How can an antibody grip a surface made largely of polar side chains and exposed backbone, with few hydrophobic patches? Each polar group it buries gives up water and needs a partner in return. That is the problem posed by this site on an immunoglobulin-like domain-containing protein from Listeria seeligeri.

Target sequence: MTTGTVLLDNRVATKLTANIYNLASDQTVSRQAGTDIACVKIYVNGELKRQTNVVDGAYGIYAKDVTTKVSDEVVIVGYSSQGYECNCVIVPVSNEV

Starting antibody Fv: VH: QVQLVESGGGLVKPGGSLRLSCAASGFTISDDRMSWVRQAPGKGLEWVGRINSEFNDYTTDYAAPVKGRFTFSRDDSKNTLYLQMSSLKTEDTALYYCTTVKFDPKLPNGLFAYWGQGTLVTVSS VL: DIQMTQSPSSLSASVGDRVTITCRASQSISNNLNWYQQKPGKAPKFLIYAASSLAGGVPSRFRGSGSGTDFTLTISSLQPEDFATYYCQQTYSSVRTFGQGTKVEIK

This is the structural model for those sequences.
Amino acid sequence: MTTGTVLLDNRVATKLTANIYNLASDQTVSRQAGTDIACVKIYVNGELKRQTNVVDGAYGIYAKDVTTKVSDEVVIVGYSSQGYECNCVIVPVSNEV
Amino acid sequence: QVQLVESGGGLVKPGGSLRLSCAASGFTISDDRMSWVRQAPGKGLEWVGRINSEFNDYTTDYAAPVKGRFTFSRDDSKNTLYLQMSSLKTEDTALYYCTTVKFDPKLPNGLFAYWGQGTLVTVSS
Amino acid sequence: DIQMTQSPSSLSASVGDRVTITCRASQSISNNLNWYQQKPGKAPKFLIYAASSLAGGVPSRFRGSGSGTDFTLTISSLQPEDFATYYCQQTYSSVRTFGQGTKVEIK
């Protein structure tokens, strides 16, 4: 069963981070996930676009085809192996050369 | 240039102790889960264990054959991992690698691993 | 611990051949399986993660497939640089385990 309190716990095994996504140079949103997070999903402007597995605490999720504007609202949501939402992170989007 | 360099291997008698180091250069290990993998001469790869970053409270996991005898630690300010080995057995004879998984966000699938060259531990009477 | 069994333990192949290596887990691991390539005297190279995703810089002739207990690494057209030993590794358990390896030799 998924609860909203798990989504807000970013201190321990459910921490989740993401790189700043640079529209000019990057193709993936990536960084680190806590030990309880098995997979991550990327949402753009409220719409689920894709998911990927966490591998040894690292993840990378292709984003070039789903975010094109600095104003896009990009969120990574992390899930446990049992499917519970663990945490989420807002991805800053930039366009610097 | 990203590099991991293991050191501290050598010849030791059964029951002895040895401390391995893995020094990283060209990147900072503070965010990384770091793993140890060993390979006995002429044999396959064997996972030894892992130490998490501060992000995951430095928790550790060990393979069964080494649990209780090996202890991982890290000093992020020196960009270095350590493996303290005690109660060594002849079965621990192997080339010991440190390794980590990394990302390059500029690639569409930039998940890859860095490995050191390994340091040889020989446990022999 | 989860046991990983590779088959075959060795094989001989020629440049251009299609090569298939299998890996079986002692319990379901979903898609939590990596593949590594190791050449003599070198550290292993990360090849495939999550059963089927290519690691960075890996040529498209490598393909991973499978889920649950049975997994396959396929090289669609073997190149001279592909003669190596290949290992699978499960990442389902916090205690990782490797398969025993499959040596791919020239002939």

Residues labelled heavy or light belong to the antibody, and numbering is sequential along each chain. All structures and binding outcomes here are computed estimates, untested by experiment.

## Candidate 1

Is binding gained or reduced with heavy Asn56 to Thr? Neither, by prediction. This CDR-H2 residue trades packing on target Thr35 for target Val12, and the shifts nearby seem to balance. The starting design remains the best so far.

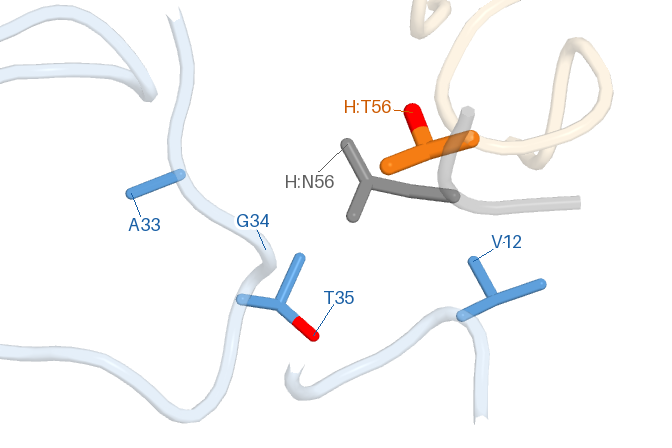
Heavy Asn56 (old, gray) to Thr (new, orange), with target Val12 and Thr35 among the residues in blue. In every panel, a dashed line is a polar contact in that particular model; only those that persist from model to model count as bonds in the text.

## Candidate 2

After heavy Phe103 to Tyr and Pro105 to Lys, how well does the antibody bind? Better, the model predicts. In CDR-H3, heavy Lys105 keeps proline's backbone hydrogen bonds to target Gln27 and Thr28, adding a salt bridge to target Asp26, packing on Asn19 and a hydrogen bond to the Ile20 backbone. Heavy Tyr103 still packs on target Ser30 and Ala58, but exchanges Tyr59 and Gly60 for Arg31.

Lysine's reach and charge plausibly suit this acidic spot, though the two contributions cannot be separated. Both replacements carry forward.

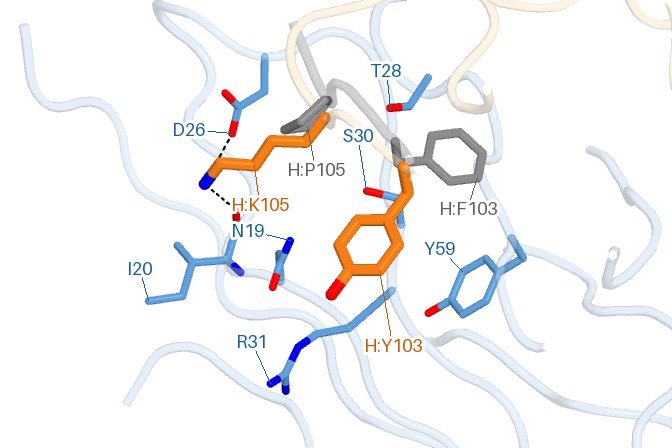
Heavy Pro105 to Lys and Phe103 to Tyr, with target Asp26, Ser30 and Arg31.

## Candidate 3

Does the heavy Lys105 to Arg variant hold the target more tightly? Seemingly not; its predicted grip loosens. Arginine keeps the salt bridge to target Asp26 but loses the bond to the target Ile20 backbone. Charge alone appears insufficient, and the broader guanidinium may fit less well. Lysine stays.

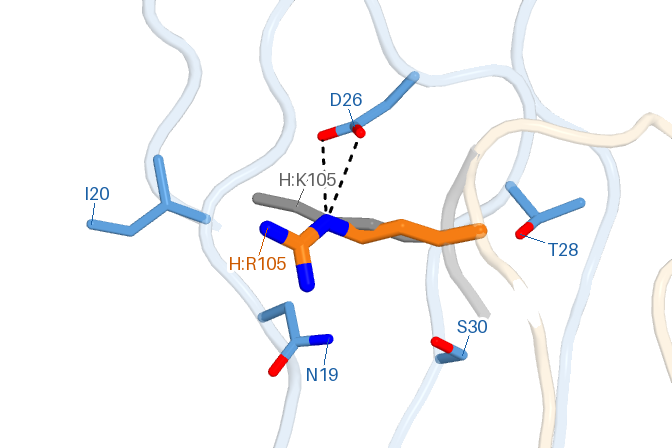
Heavy Lys105 to Arg, with target Ile20 and Asp26.

## Candidate 4

How does heavy Tyr103 to Leu affect the thermodynamic favourability of binding? It falls steeply in the model. Leucine retains packing on target Ser30, Arg31 and Ala58 and adds Tyr59, so the contacts do not explain the loss. A flat ring may cover this surface better than a branched chain. Tyrosine stays.

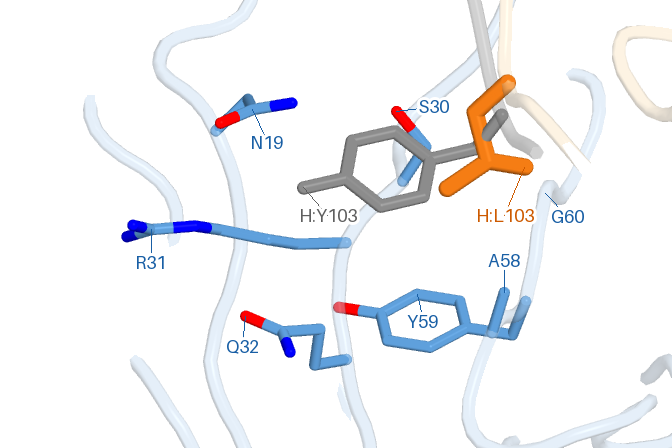
Heavy Tyr103 to Leu, with target Ser30, Arg31, Ala58 and Tyr59.

## Candidate 5

Tighter or looser binding after heavy Val101 to Ile and light Asn32 to Gln? Neither is predicted. Isoleucine packs on target Val55 and Asp56 as valine does, while the longer CDR-L1 glutamine loses the hydrogen bond to target Asn53. The pair appears tolerated, but is not kept.

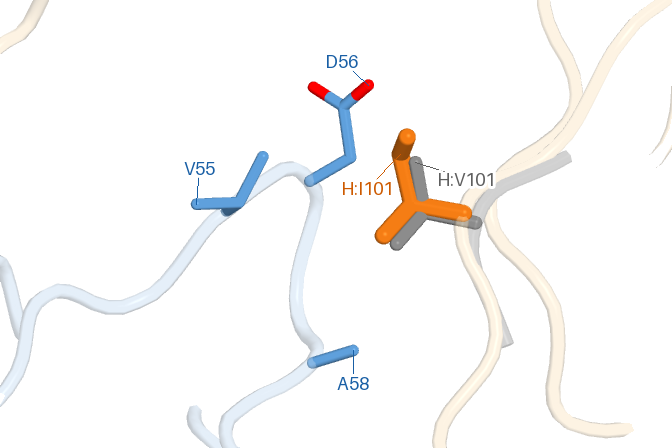
Heavy Val101 to Ile, with target Val55 and Asp56.

## Candidate 6

Imagine the best design so far with heavy Leu107 to Ile and Leu111 to Phe. How would its affinity compare? It is predicted to be lower. Heavy 107 still only grazes target Gln27 and Thr28, and heavy 111 still packs on target Val55, Ala58 and Tyr59. These contacts reveal no cause, though branching or bulk could strain CDR-H3. Both leucines stay.

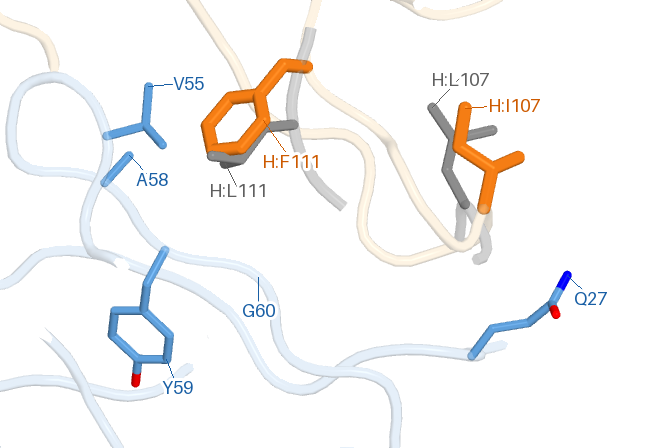
Heavy Leu111 to Phe and Leu107 to Ile, with target Gln27, Val55 and Tyr59.

## Candidate 7

Is binding gained or reduced with heavy Ser53 to Leu? Reduced, by prediction. Leucine packs on target Gln32, which serine only brushes, but neighbouring heavy Phe55 loses its packing on target Gln32 and Ala33. The added bulk seems to displace a useful contact, and serine stays.

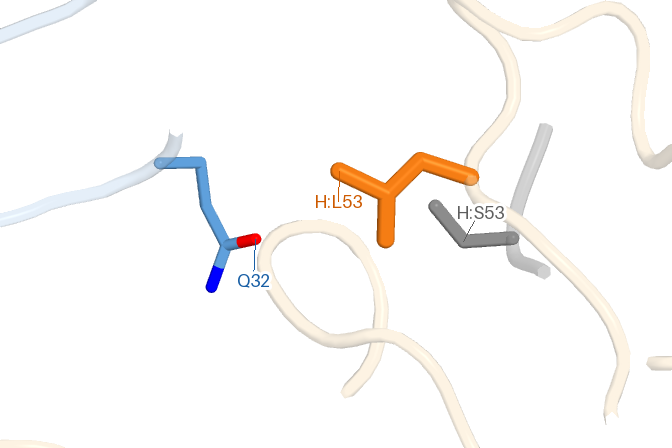
Heavy Ser53 to Leu, with target Gln32.

## Candidate 8

After heavy Lys105 to Leu, how well does the antibody bind? Far less well, the model suggests. No reliable bound arrangement emerges, so the new contacts are unknown. Leucine cannot supply lysine's salt bridge to target Asp26, which may be part of the reason. It is set aside.

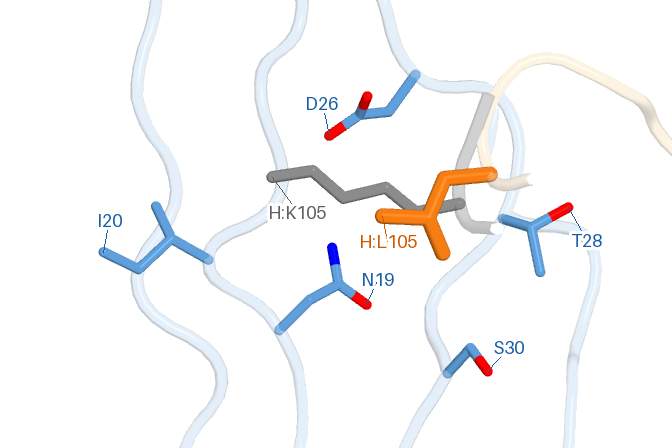
Heavy Lys105 to Leu, with target Asn19, Ile20 and Asp26.

## Candidate 9

Does a variant with heavy Leu111 to Ile and light Asn34 to Tyr hold on more tightly? Seemingly not; its predicted grip stays similar. Isoleucine keeps target Val55 but lets go of Ala58 and Tyr59. The tyrosine packs on target Val55, which asparagine hardly reaches, so gain and loss may cancel. Neither is kept.

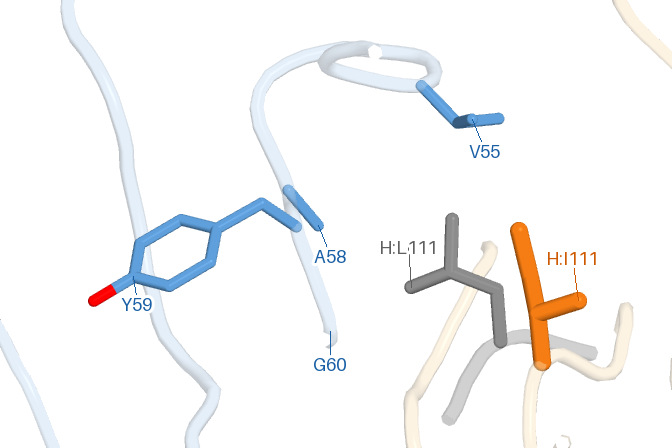
Heavy Leu111 to Ile, with target Val55, Ala58 and Tyr59.

## Candidate 10

How does heavy Arg33 to Ala affect the thermodynamic favourability of binding? It rises greatly in the model. This CDR-H1 arginine packs on target Asp56 and Gly57 without forming a salt bridge, whereas alanine touches only Asp56. Heavy Arg50 now packs on that aspartate too, and heavy Asn56 hydrogen-bonds to the target Ala33 backbone.

Removing a bulky, poorly paired charge probably lets the neighbours settle closer. Alanine joins the best design so far.

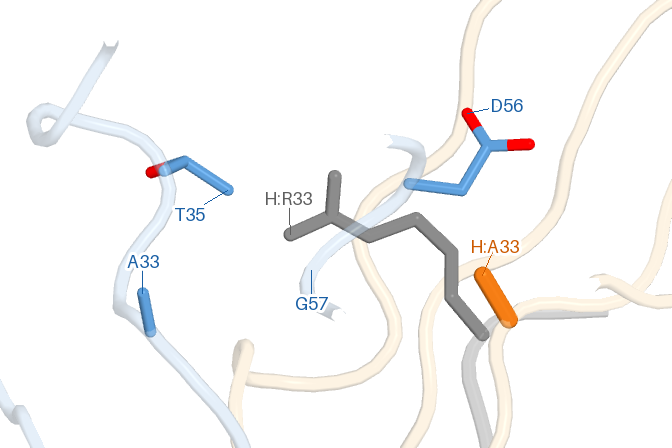
Heavy Arg33 to Ala, with target Ala33, Asp56 and Gly57.

## Candidate 11

Tighter or looser binding after heavy Phe55 to Asn and Leu111 to Phe? Much looser, by prediction. Heavy Phe55 spreads across target Lys15, Thr17, Gln32 and Ala33, while asparagine scarcely reaches Lys15. Heavy 111 keeps its partners. Losing the CDR-H2 ring is a plausible cause, though either replacement could contribute. Both are dropped.

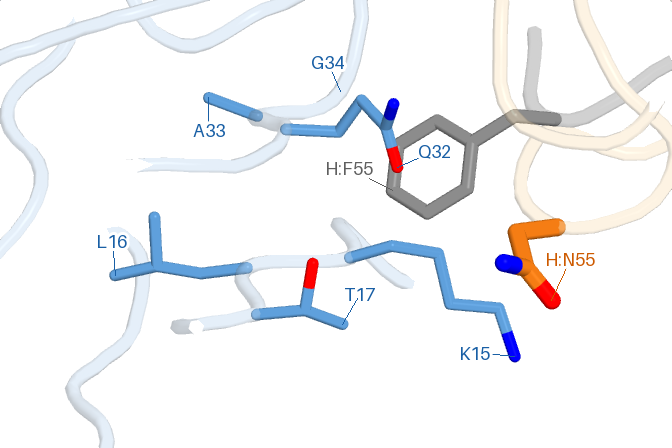
Heavy Phe55 to Asn, with target Lys15, Thr17, Gln32 and Ala33.

## Candidate 12

Imagine the best design so far with only heavy Gly110 to Leu. How would its affinity compare? It is predicted to be far lower. Glycine lies lightly against target Thr28, Ser30 and Gly60; leucine finds no stable contact, and heavy Tyr103 shifts off target Arg31 and Gln32. CDR-H3 probably needs glycine's small size or backbone freedom, and glycine stays.

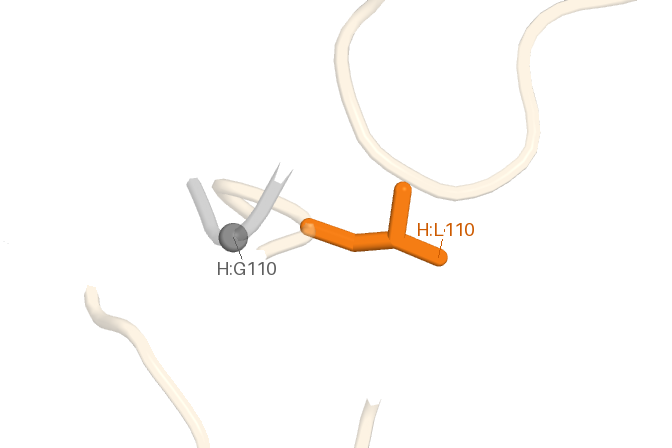
Heavy Gly110 to Leu, with the old binder laid onto the new pose and no target residue near enough to draw.

## Candidate 13

Is binding gained or reduced with heavy Asp104 to Pro? Sharply reduced, in the model. Aspartate only skims target Thr28 and Ser30, and proline only Thr28, so little direct contact is lost. Proline removes a backbone NH and restricts rotation, which may distort CDR-H3. It is not kept.

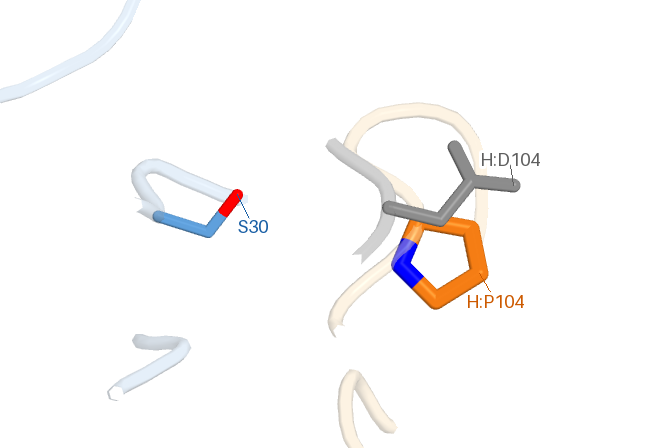
Heavy Asp104 to Pro, with target Ser30.

## Candidate 14

After heavy Asp104 to Ser, how well does the antibody bind? About as well as before, by prediction. The serine's backbone hydrogen-bonds to target Thr28 and Ser30, and heavy Lys106 gains a salt bridge to target Asp26, while heavy Lys105 loses its bond to target Ile20. The charge at heavy 104 looks dispensable, which suggests proline's problem is geometric. With no gain, aspartate stays.

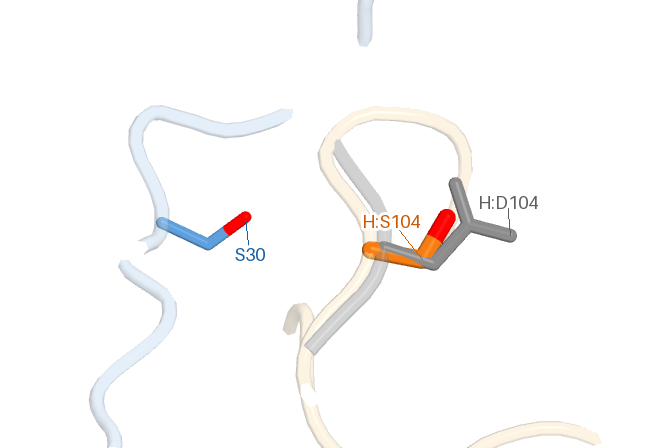
Heavy Asp104 to Ser, with target Ser30.

## Candidate 15

Does a variant with heavy Ser35 to Asp and Ser53 to Lys hold on more tightly? Seemingly not; its predicted grip loosens greatly. Both serines are at the fringe of contact. The lysine packs on target Gln32 and bonds to the target backbone at Asp56 and Gly57, but the new aspartate puts a negative charge beside target Asp56. Repulsion, crowding or both may outweigh the added bonds. The serines stay.

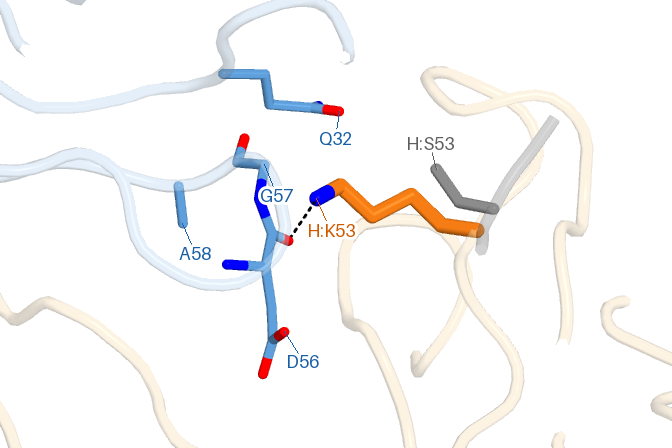
Heavy Ser53 to Lys, with target Gln32, Asp56 and Gly57.

## Candidate 16

How does heavy Lys105 to Phe affect the thermodynamic favourability of binding? It is predicted to fall. The ring preserves the backbone bonds and the packing on target Asn19 and Asp26, but loses the salt bridge and the bond to target Ile20. Given the arginine and leucine results, this site seems to favour a slender chain with a charged tip. Lysine stays.

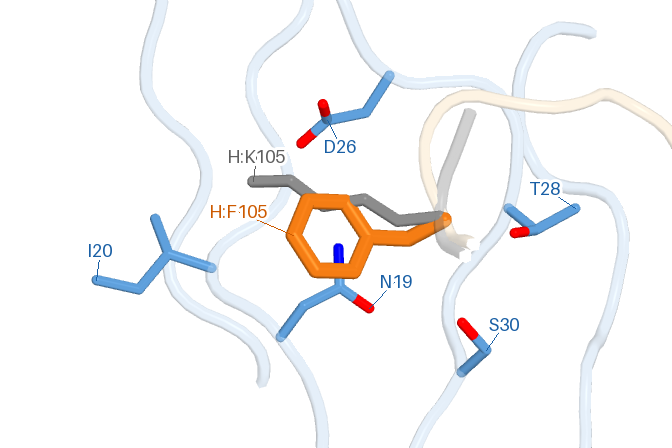
Heavy Lys105 to Phe, with target Asn19, Ile20 and Asp26.

## Candidate 17

Tighter or looser binding after heavy Ser35 to Ile and Leu107 to Pro? Far looser, the model predicts. Isoleucine adds packing on target Asp56. Proline loses leucine's backbone hydrogen bond to target Thr28, and heavy Lys105 loses its backbone pairing with target Gln27. Disrupted pairing may be responsible, as may a nonpolar group against the aspartate. Neither replacement is kept.

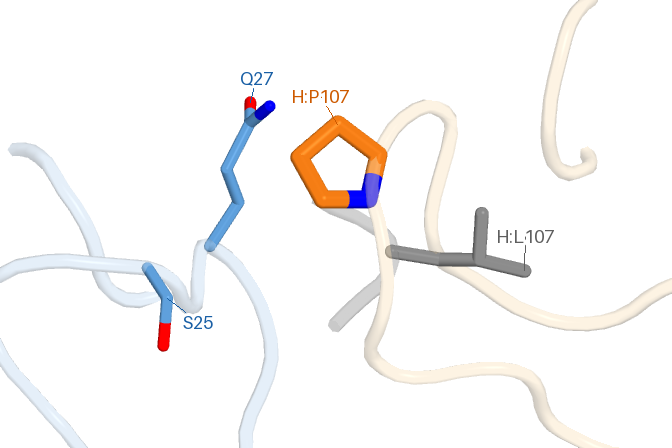
Heavy Leu107 to Pro, with target Ser25 and Gln27 and the old binder laid onto the new pose.

## Candidate 18

Imagine the best design so far with heavy Phe55 to Trp and Gly110 to Ser. How would its affinity compare? It is predicted to be lower. Tryptophan keeps target Lys15 and Thr17 but loses Gln32 and Ala33. Serine adds packing on target Thr28 and a hydrogen bond to Ser30. Either larger residue could unsettle the fit, and both are dropped.

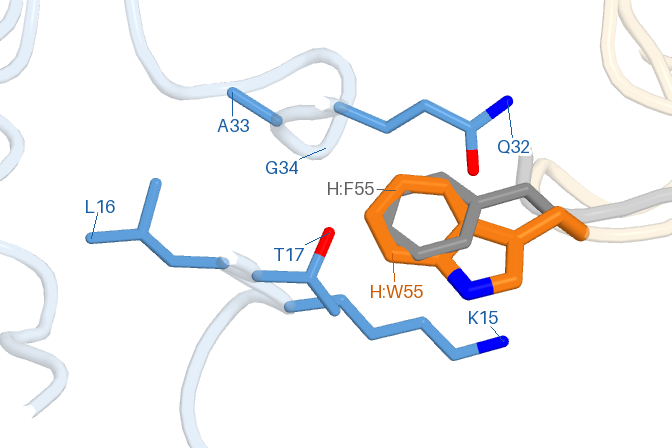
Heavy Phe55 to Trp, with target Lys15, Thr17, Gln32 and Ala33.

## What the target wants

The best design overall is candidate 10, carrying heavy Arg33 to Ala, Phe103 to Tyr and Pro105 to Lys. Its interface is confidently modelled, and its predicted binding is far better than the starting antibody's.

Final sequence: VH: QVQLVESGGGLVKPGGSLRLSCAASGFTISDDAMSWVRQAPGKGLEWVGRINSEFNDYTTDYAAPVKGRFTFSRDDSKNTLYLQMSSLKTEDTALYYCTTVKYDKKLPNGLFAYWGQGTLVTVSS VL: DIQMTQSPSSLSASVGDRVTITCRASQSISNNLNWYQQKPGKAPKFLIYAASSLAGGVPSRFRGSGSGTDFTLTISSLQPEDFATYYCQQTYSSVRTFGQGTKVEIK

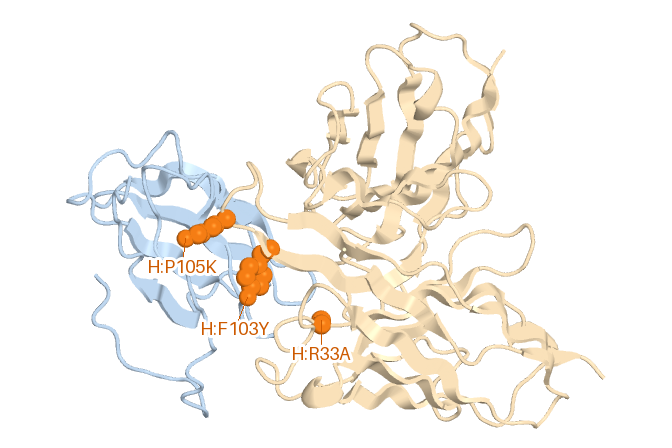
The final complex, with the target pale blue, the antibody pale orange and the replaced side chains as orange spheres.

The predictions favour a CDR-H3 whose backbone pairs with target Gln27, Thr28 and Ser30, with lysine at heavy 105 reaching target Asp26 and an aromatic ring at heavy 103 lying over target Ser30 to Gln32. Heavy 110 does best as glycine, while heavy 104 accepts aspartate or serine.

Around target Asp56, they favour a small residue at heavy 33, leaving the salt bridges to heavy Arg50 and light Arg96. Heavy Phe55 covers the target Lys15 and Ala33 loops, heavy Val101, heavy Leu111 and light Tyr49 give target Val55 hydrophobic company, and light Asn31 and Asn32 hydrogen-bond to target Asn53.

The predictions argue against proline at heavy 104 and bulk at heavy 33, 53 or 110. Less certainly, since they come in pairs of replacements, they also argue against proline at heavy 107, a different side chain at heavy 55 and negative charge near target Asp56. An added contact seems to help only when it leaves the neighbouring fit intact.